Tuning a Nanobody for an XRE Family Regulator

A phenylalanine stands out as the only aromatic residue in a site otherwise made of charged and aliphatic side chains. The site belongs to our target, an XRE family transcriptional regulator from Pseudomonadota, possibly one domain of it. Every structure and outcome here is a computational prediction, and none comes from an assay.

Target: MSDDHIFRKRIECKLELDHVSKETGISAKLIRAIEKADKKPFSSVLSYKMTERKLDSYYAIKLNVSHKKNTIPSFLRSKIGSQ

Starting nanobody: QVQLVESGGGLVQAGGSLRLSCAVSGRILSVSGMGWFRQAPGKEREFVATISGSGSTTLYADSVKGRFTISRDTAKNMVFLQMNSLKIEDTALYYCAVDLYWDSSSSPKASEYDYWGQGTQVTVSS

Backbone model:
């Protein structure tokens, strides 16, 4: 189905869109477009993908900092599969 | 899935006050924007007020500035609209709504809101 992983990461980090815009320098309009998988505001598919990658990198750092604030080490957060 | 339930509407005399409440289900809403819209008979749905997920930023339609106050209780997933100095032209069905992608730079439009309540009627009599 559609890939909304950037939106899900923002929700997981509990960040508002304006906050992400301020910290990344990416306009709120473009972040919203990425979160909705809307390529129209972008000049090219490459521009879209580069912006998406910048957001992925931003969230990777945020999630790593969030894990360090928890008392539970990150290796204990792995999913236990119910297969 | 998100469910919104408005309450607090009713009949009130001009110059009076009402407080509308909106209970919203789901944890995802702690960072989502909330809005109030209204629709009077024979008119299009119009923006009333909006508030950021944190509650730090608010925006009002010119017609209600100084009379209405939007607020939220993030811990309880509730949003409120305090309506003071009510006028006959405030008579409408009031809706609360959620914008999952809210930001302070865009004009509030009904088309930007993803989930809606069924509305609560406010009737202002002379």
């Amino acid at each position: 189905m559609s890939d909304d992983h950037i939106f899900r990461k923002r929700i997981e980090c509990k960040l508002e869109l304006d906050h992400v815009s301020k910290e990344t320098g990416i306009s709120a309009k473009l972040i919203r477009a990425i979160e909705k998988a809307d390529k129209k505001p972008f000049s090219s598919v490459l521009s879209y993908k580069m912006t998406e990658r910048k957001l992925d990198s931003y969230y990777a750092i945020k999630l790593n900092v969030s894990h360090k604030k928890n008392t539970i080490p990150s290796f204990l957060r792995s999913k236990i599969g119910s297969q | 899935q998100v469910q919104l339930v408005e309450s607090g509407g009713g009949l009130v005399q001009a110059g009076g006050s009402l407080r509308l409440s909106c209970a919203v289900s789901g944890r995802i809403l702690s960072v989502s924007g909330m809005g109030w819209f209204r629709q009077a008979p024979g008119k299009e749905r119009e923006f009333v007020a909006t508030i950021s997920g944190s509650g730090s930023t608010t925006l009002y339609a010119d017609s209600v500035k100084g009379r209405f106050t939007i607020s939220r209780d993030t811990a309880k997933n509730m949003v409120f609209l305090q309506m003071n100095s009510l006028k006959i032209e405030d008579t409408a069905l009031y809706y609360c709504a959620v914008d999952l992608y809210w930001d302070s730079s865009s004009s509030p439009k009904a088309s930007e809101y993803d989930y809606w309540g069924q509305g609560t009627q406010v009737t202002v009599s002379s």

Numbering is sequential along each chain, not by an antibody scheme. Each trial mutates the nanobody's parent sequence, meaning the best design so far, and is compared with it.

Problem: G53 in CDR2 makes a backbone hydrogen bond to target E16. What is your best estimate: does G53P strengthen, weaken or preserve binding?

Solution: It weakens it greatly, by this estimate, and no reliable complex emerges. Proline lacks an amide hydrogen and restricts the backbone, which may not suit this turn.

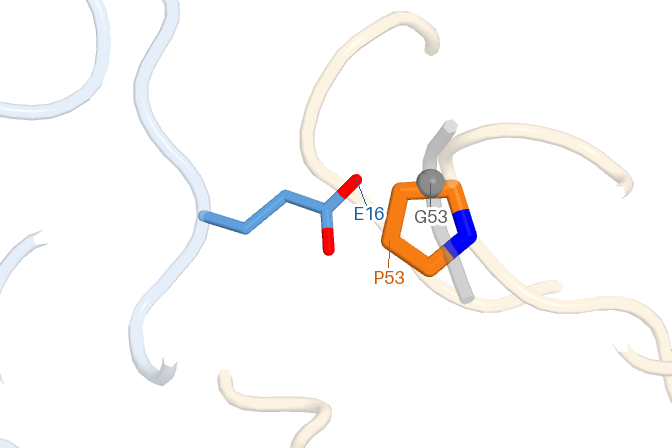
G53P near target E16, with the old side chain gray, the new one orange and target residues blue. Only one of the repeated predictions is pictured each time, with dashes for its possible hydrogen bonds; some don't hold up in repeat predictions, and the text doesn't count them.

Problem: In CDR3, D103 rests on target L17 and A28 and forms a salt bridge with R32, close to the like-charged D18. S104 hydrogen-bonds to target D18, while P108 has no lasting contact. Are D103E, S104I and P108S together likely to strengthen binding?

Solution: No, they probably weaken it sharply, leaving the binding position uncertain. Isoleucine lacks serine's hydroxyl, but no mutation is isolated.

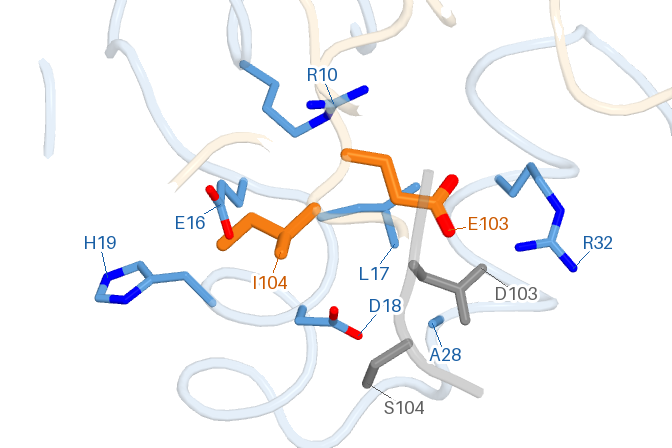
D103E and S104I, overlaid on the parent's pose, near target L17, D18, A28 and R32.

Problem: S52 only grazes target E16. Does S52K reduce the predicted affinity?

Solution: Yes, severely, and no dependable pose is found. Lysine complements glutamate in charge, but perhaps has no room here.

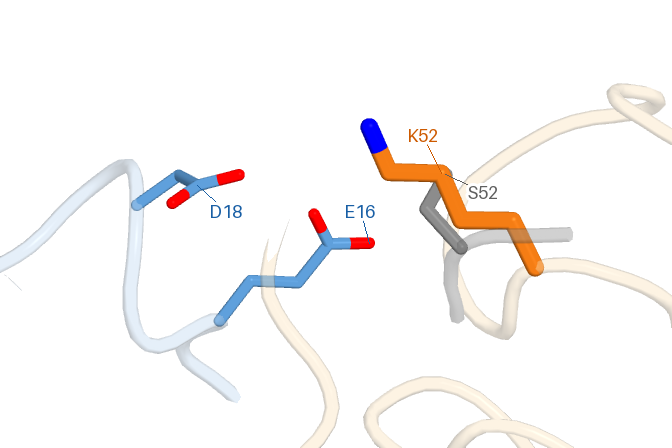
S52K near target E16 and D18.

Problem: In CDR1, V31 lies against target K14 and L15, and I28 has no stable contact. S104 bonds to target D18. Would you estimate that I28N, V31E and S104Y strengthen, weaken or preserve binding?

Solution: They weaken it greatly, by this estimate, with no convincing complex. Lost nonpolar packing or a bulky tyrosine could each contribute.

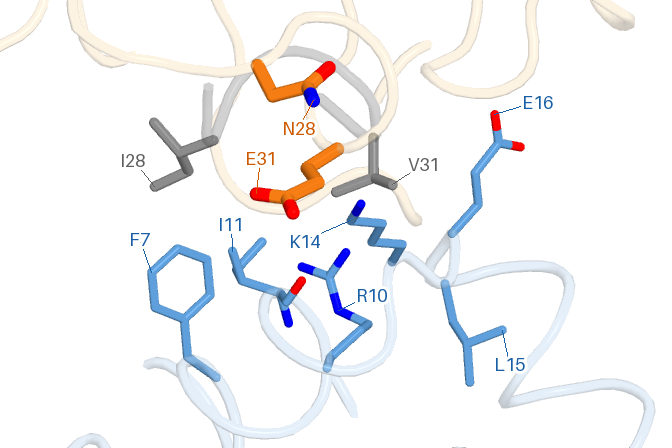
V31E and I28N, overlaid on the parent's pose, near target I11, K14 and L15.

Problem: S54 hydrogen-bonds to target E16 through backbone and side chain, S106 brushes target R32, and E112 forms a salt bridge with target K36. Are S54Q, S106R and E112D likely to strengthen binding?

Solution: Yes, likely, and all three enter the parent sequence. Q54 keeps the backbone bond and packs against E16. R106 leans on R32, despite the positive charges of R32 and K36, while D112 makes no steady contact. Added packing may outweigh the lost polar contacts, though the credit cannot be divided.

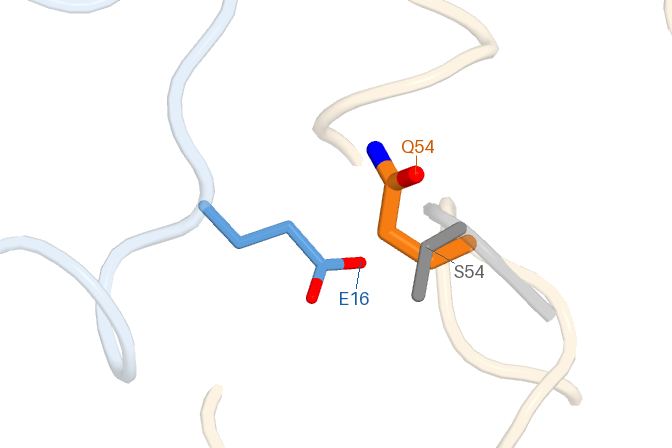
S54Q beside target E16.

Problem: V31 touches target K14 and L15, W102 skims target L17 and D18, and D103 meets target L17, A28 and R32. Do V31N, W102Y and D103E reduce the predicted affinity?

Solution: Yes, by a lot. N31 trades its partners for target I11, Y102 stays peripheral, and E103 keeps the salt bridge and packs on R32 but remains near D18. Lost packing at 31 is one possible cause.

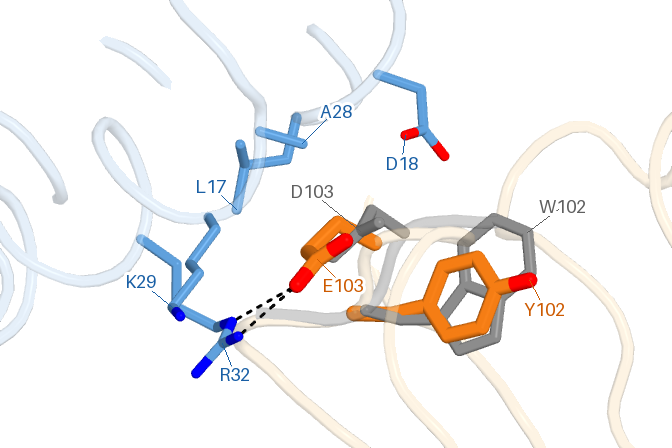
D103E and W102Y near target L17, D18, A28 and R32.

Problem: Return to G53 and its backbone bond to target E16. By your estimate, does G53T strengthen, weaken or preserve binding?

Solution: It weakens it, by this estimate. T53 presses against E16 but loses the bond, even as Q54 gains one to E16 and I28 reaches target F75. As with proline, the turn seems to prefer glycine's backbone freedom.

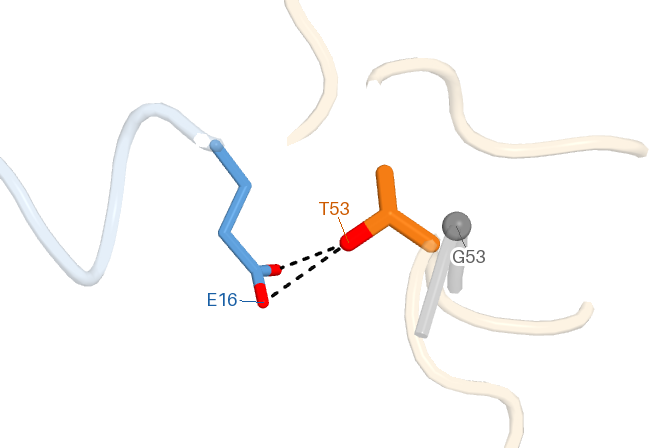
G53T beside target E16, with the old binder overlaid on the new pose.

Problem: D103 pairs with target R32 and sits on L17 and A28, near D18. Is D103V likely to strengthen binding?

Solution: Yes, likely, so it joins the parent sequence. V103 keeps the L17 and A28 contacts. D112 now pairs with R32, and V31 gains a backbone bond to target R10. Valine plausibly suits this nonpolar patch while removing repulsion from D18.

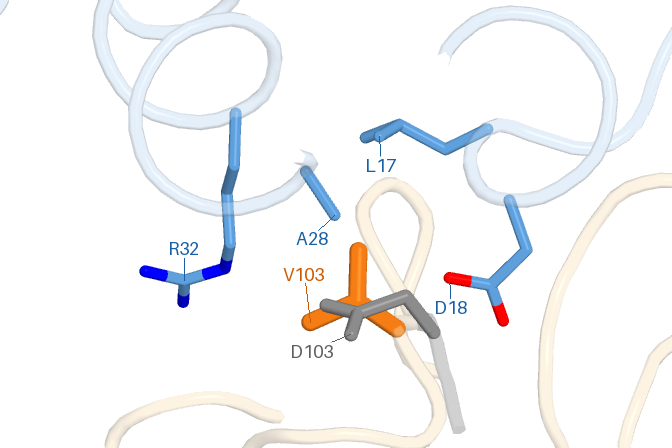
D103V among target L17, D18, A28 and R32.

Problem: Y101 packs against target F7, R32, E35 and K36, with a backbone hydrogen bond to R32. Does Y101N reduce the predicted affinity?

Solution: Yes, drastically, and the binder has no trustworthy placement. Asparagine probably cannot cover the surface that the ring spans.

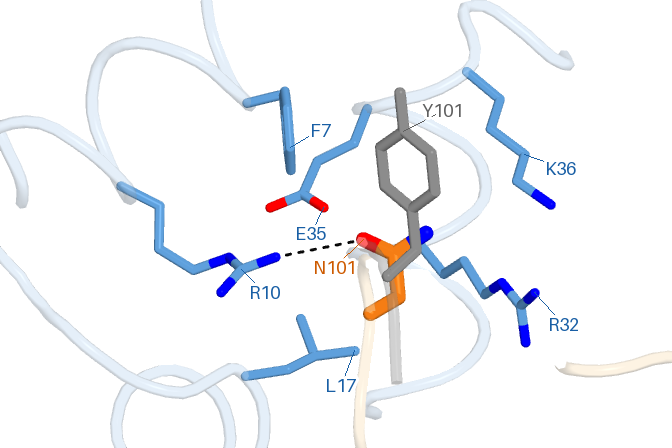
Y101N near target F7, R32, E35 and K36.

Problem: S52 grazes target E16, Y101 spans target F7 to K36, and V103 covers target L17 and A28. What is your estimate for S52N, Y101N and V103H: stronger, weaker or preserved binding?

Solution: Far weaker, by this estimate, without a reliable pose. Y101N does this alone, so we learn little about the others.

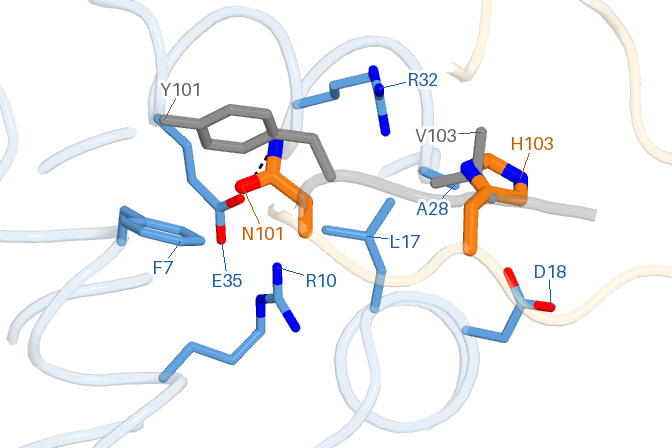
Y101N and V103H near target F7, L17, A28 and R32.

Problem: S52 and G53 adjoin target E16, and V103 meets target L17 and A28. Are S52P, G53N and V103I likely to strengthen binding?

Solution: No, they probably weaken it greatly, and no credible complex forms. Losing G53 again is a plausible cause, though not an isolated one.

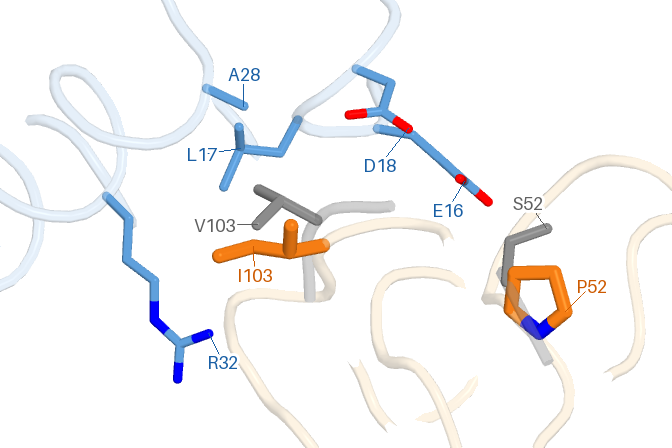
V103I and S52P near target E16, L17, A28 and R32.

Problem: L100 rests on target F7 and makes a backbone hydrogen bond to target R10. Does L100E reduce the predicted affinity?

Solution: Yes, steeply, leaving the pose unresolved. A carboxylate is probably a poor partner for the nonpolar ring.

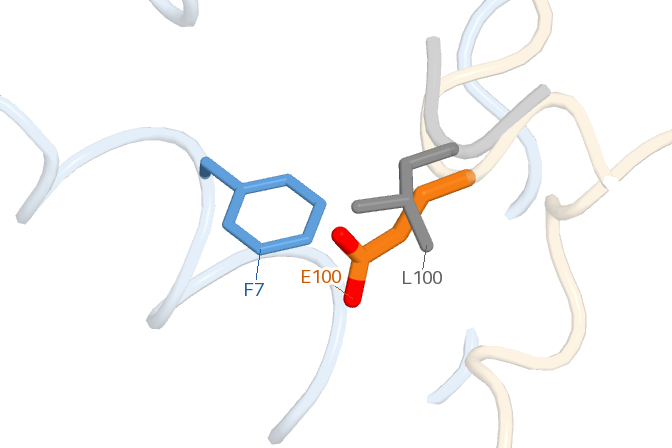
L100E, overlaid on the parent's pose, beside target F7.

Problem: Y101 contacts target F7, R32, E35 and K36, S104 bonds to target D18, and R106 leans on target R32. Would you estimate that Y101K, S104Q and R106E strengthen, weaken or preserve binding?

Solution: They weaken it greatly, by this estimate, with no dependable placement. Any charge complementarity apparently cannot offset the other changes, the lost ring being a prime suspect.

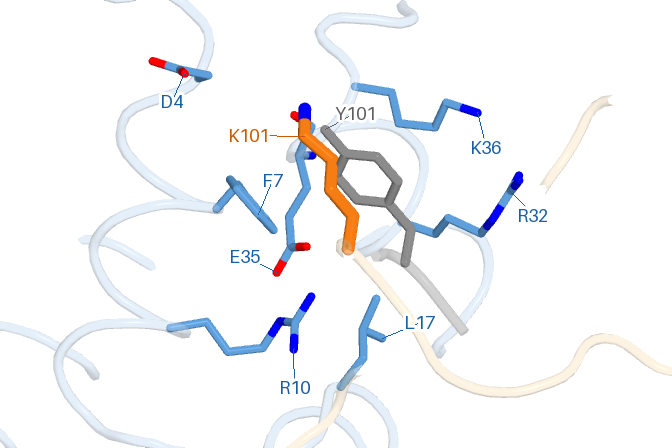
Y101K, overlaid on the parent's pose, near target F7, R32, E35 and K36.

Problem: W102 makes only glancing contact with target L17 and D18. Is W102Y alone likely to strengthen binding?

Solution: Yes, likely, and the parent sequence takes it up. Y102 still only skims those residues, so its contacts do not explain the gain, although V31 now reaches target I11. This suggests that the earlier loss alongside V31N and D103E came from one or both of those mutations.

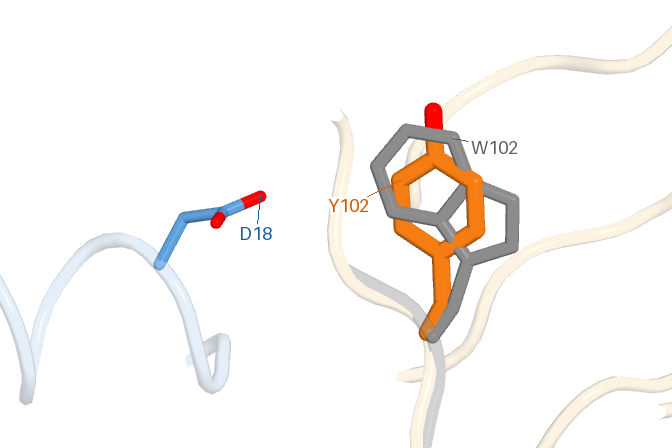
W102Y near target D18.

Problem: V31 now packs against target I11, K14 and L15 and bonds to R10. V103 touches target L17, A28 and R32, and R106 also meets R32. Do V31N, V103D and R106S reduce the predicted affinity?

Solution: Yes, substantially. N31 loses L15 and the R10 bond. D103 regains the R32 salt bridge but loses L17 and again sits near D18, while S106 hardly reaches R32. Reduced packing at all three positions may contribute.

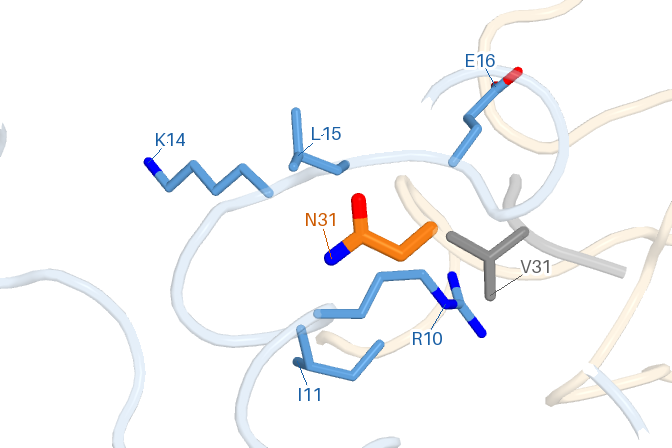
V31N near target R10, I11, K14 and L15.

Problem: L100 sits on target F7, Y102 skims target L17 and D18, and V103 meets target L17, A28 and R32. By your estimate, do L100I, Y102G and V103I strengthen, weaken or preserve binding?

Solution: They weaken it greatly, by this estimate, and the pose becomes uncertain. The isoleucines may fit poorly, or glycine may loosen the loop.

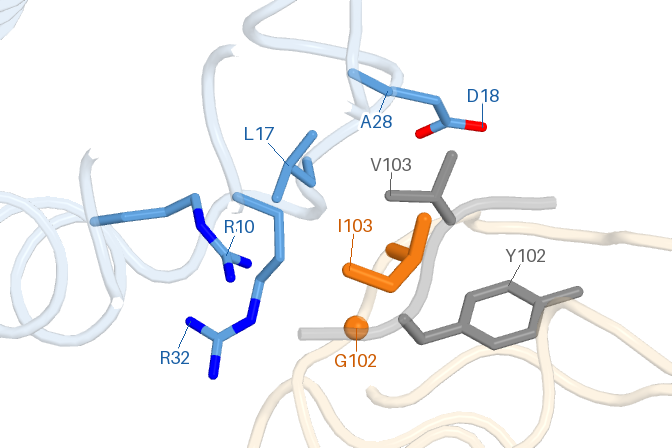
V103I and Y102G near target L17, D18, A28 and R32.

Problem: Y101 still lies against target F7, R32, E35 and K36. Is Y101L likely to strengthen binding?

Solution: No, it probably weakens it sharply, with no reliable complex. Hydrophobicity alone seems insufficient, and tyrosine's flat shape and reach probably matter.

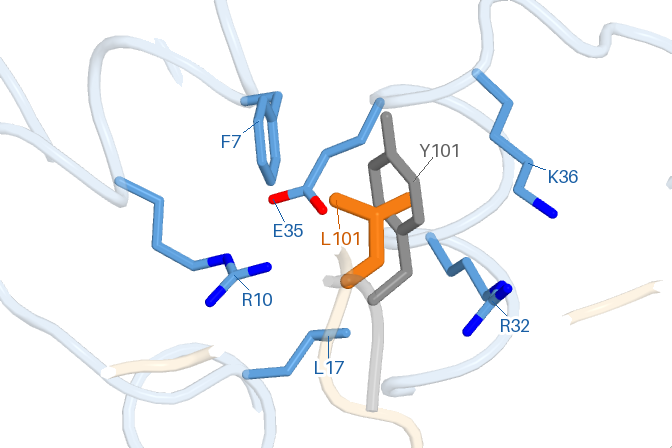
Y101L near target F7, R32, E35 and K36.

The best design carries S54Q, W102Y, D103V, S106R and E112D. It has a confidently modelled interface and is predicted to bind far better than the start.

Final nanobody: QVQLVESGGGLVQAGGSLRLSCAVSGRILSVSGMGWFRQAPGKEREFVATISGQGSTTLYADSVKGRFTISRDTAKNMVFLQMNSLKIEDTALYYCAVDLYYVSSRSPKASDYDYWGQGTQVTVSS

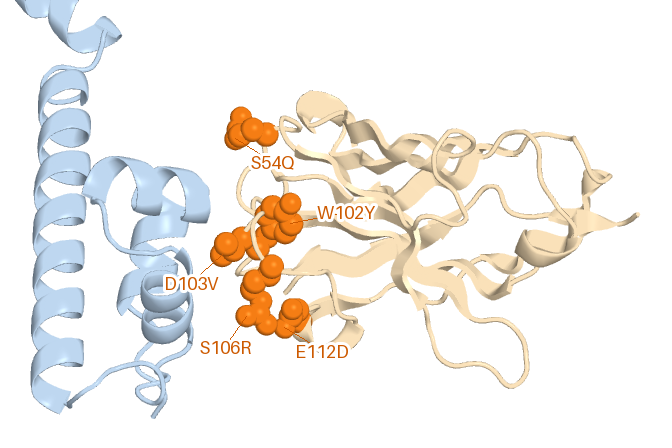
The final complex, with the target pale blue, the binder pale orange and side chains changed from the start as orange spheres.

The predictions favor a CDR3 with leucine at 100 against target F7, tyrosine at 101 across target F7, R32, E35 and K36, and valine at 103 on target L17 and A28. Tyrosine beats tryptophan at 102. Serine at 104 supplies hydrogen bonds to target D18, and valine at 31 covers target I11, K14 and L15, although neither position is tested alone. Near target E16, the predictions favor glycine at 53 and a small residue at 52. Q54, R106 and D112 are supported only as a group.

They argue against replacing Y101 or G53, placing lysine at 52, or putting an acid at 100 or 103. On this highly charged site, close nonpolar fit appears to count for more than adding an opposite charge.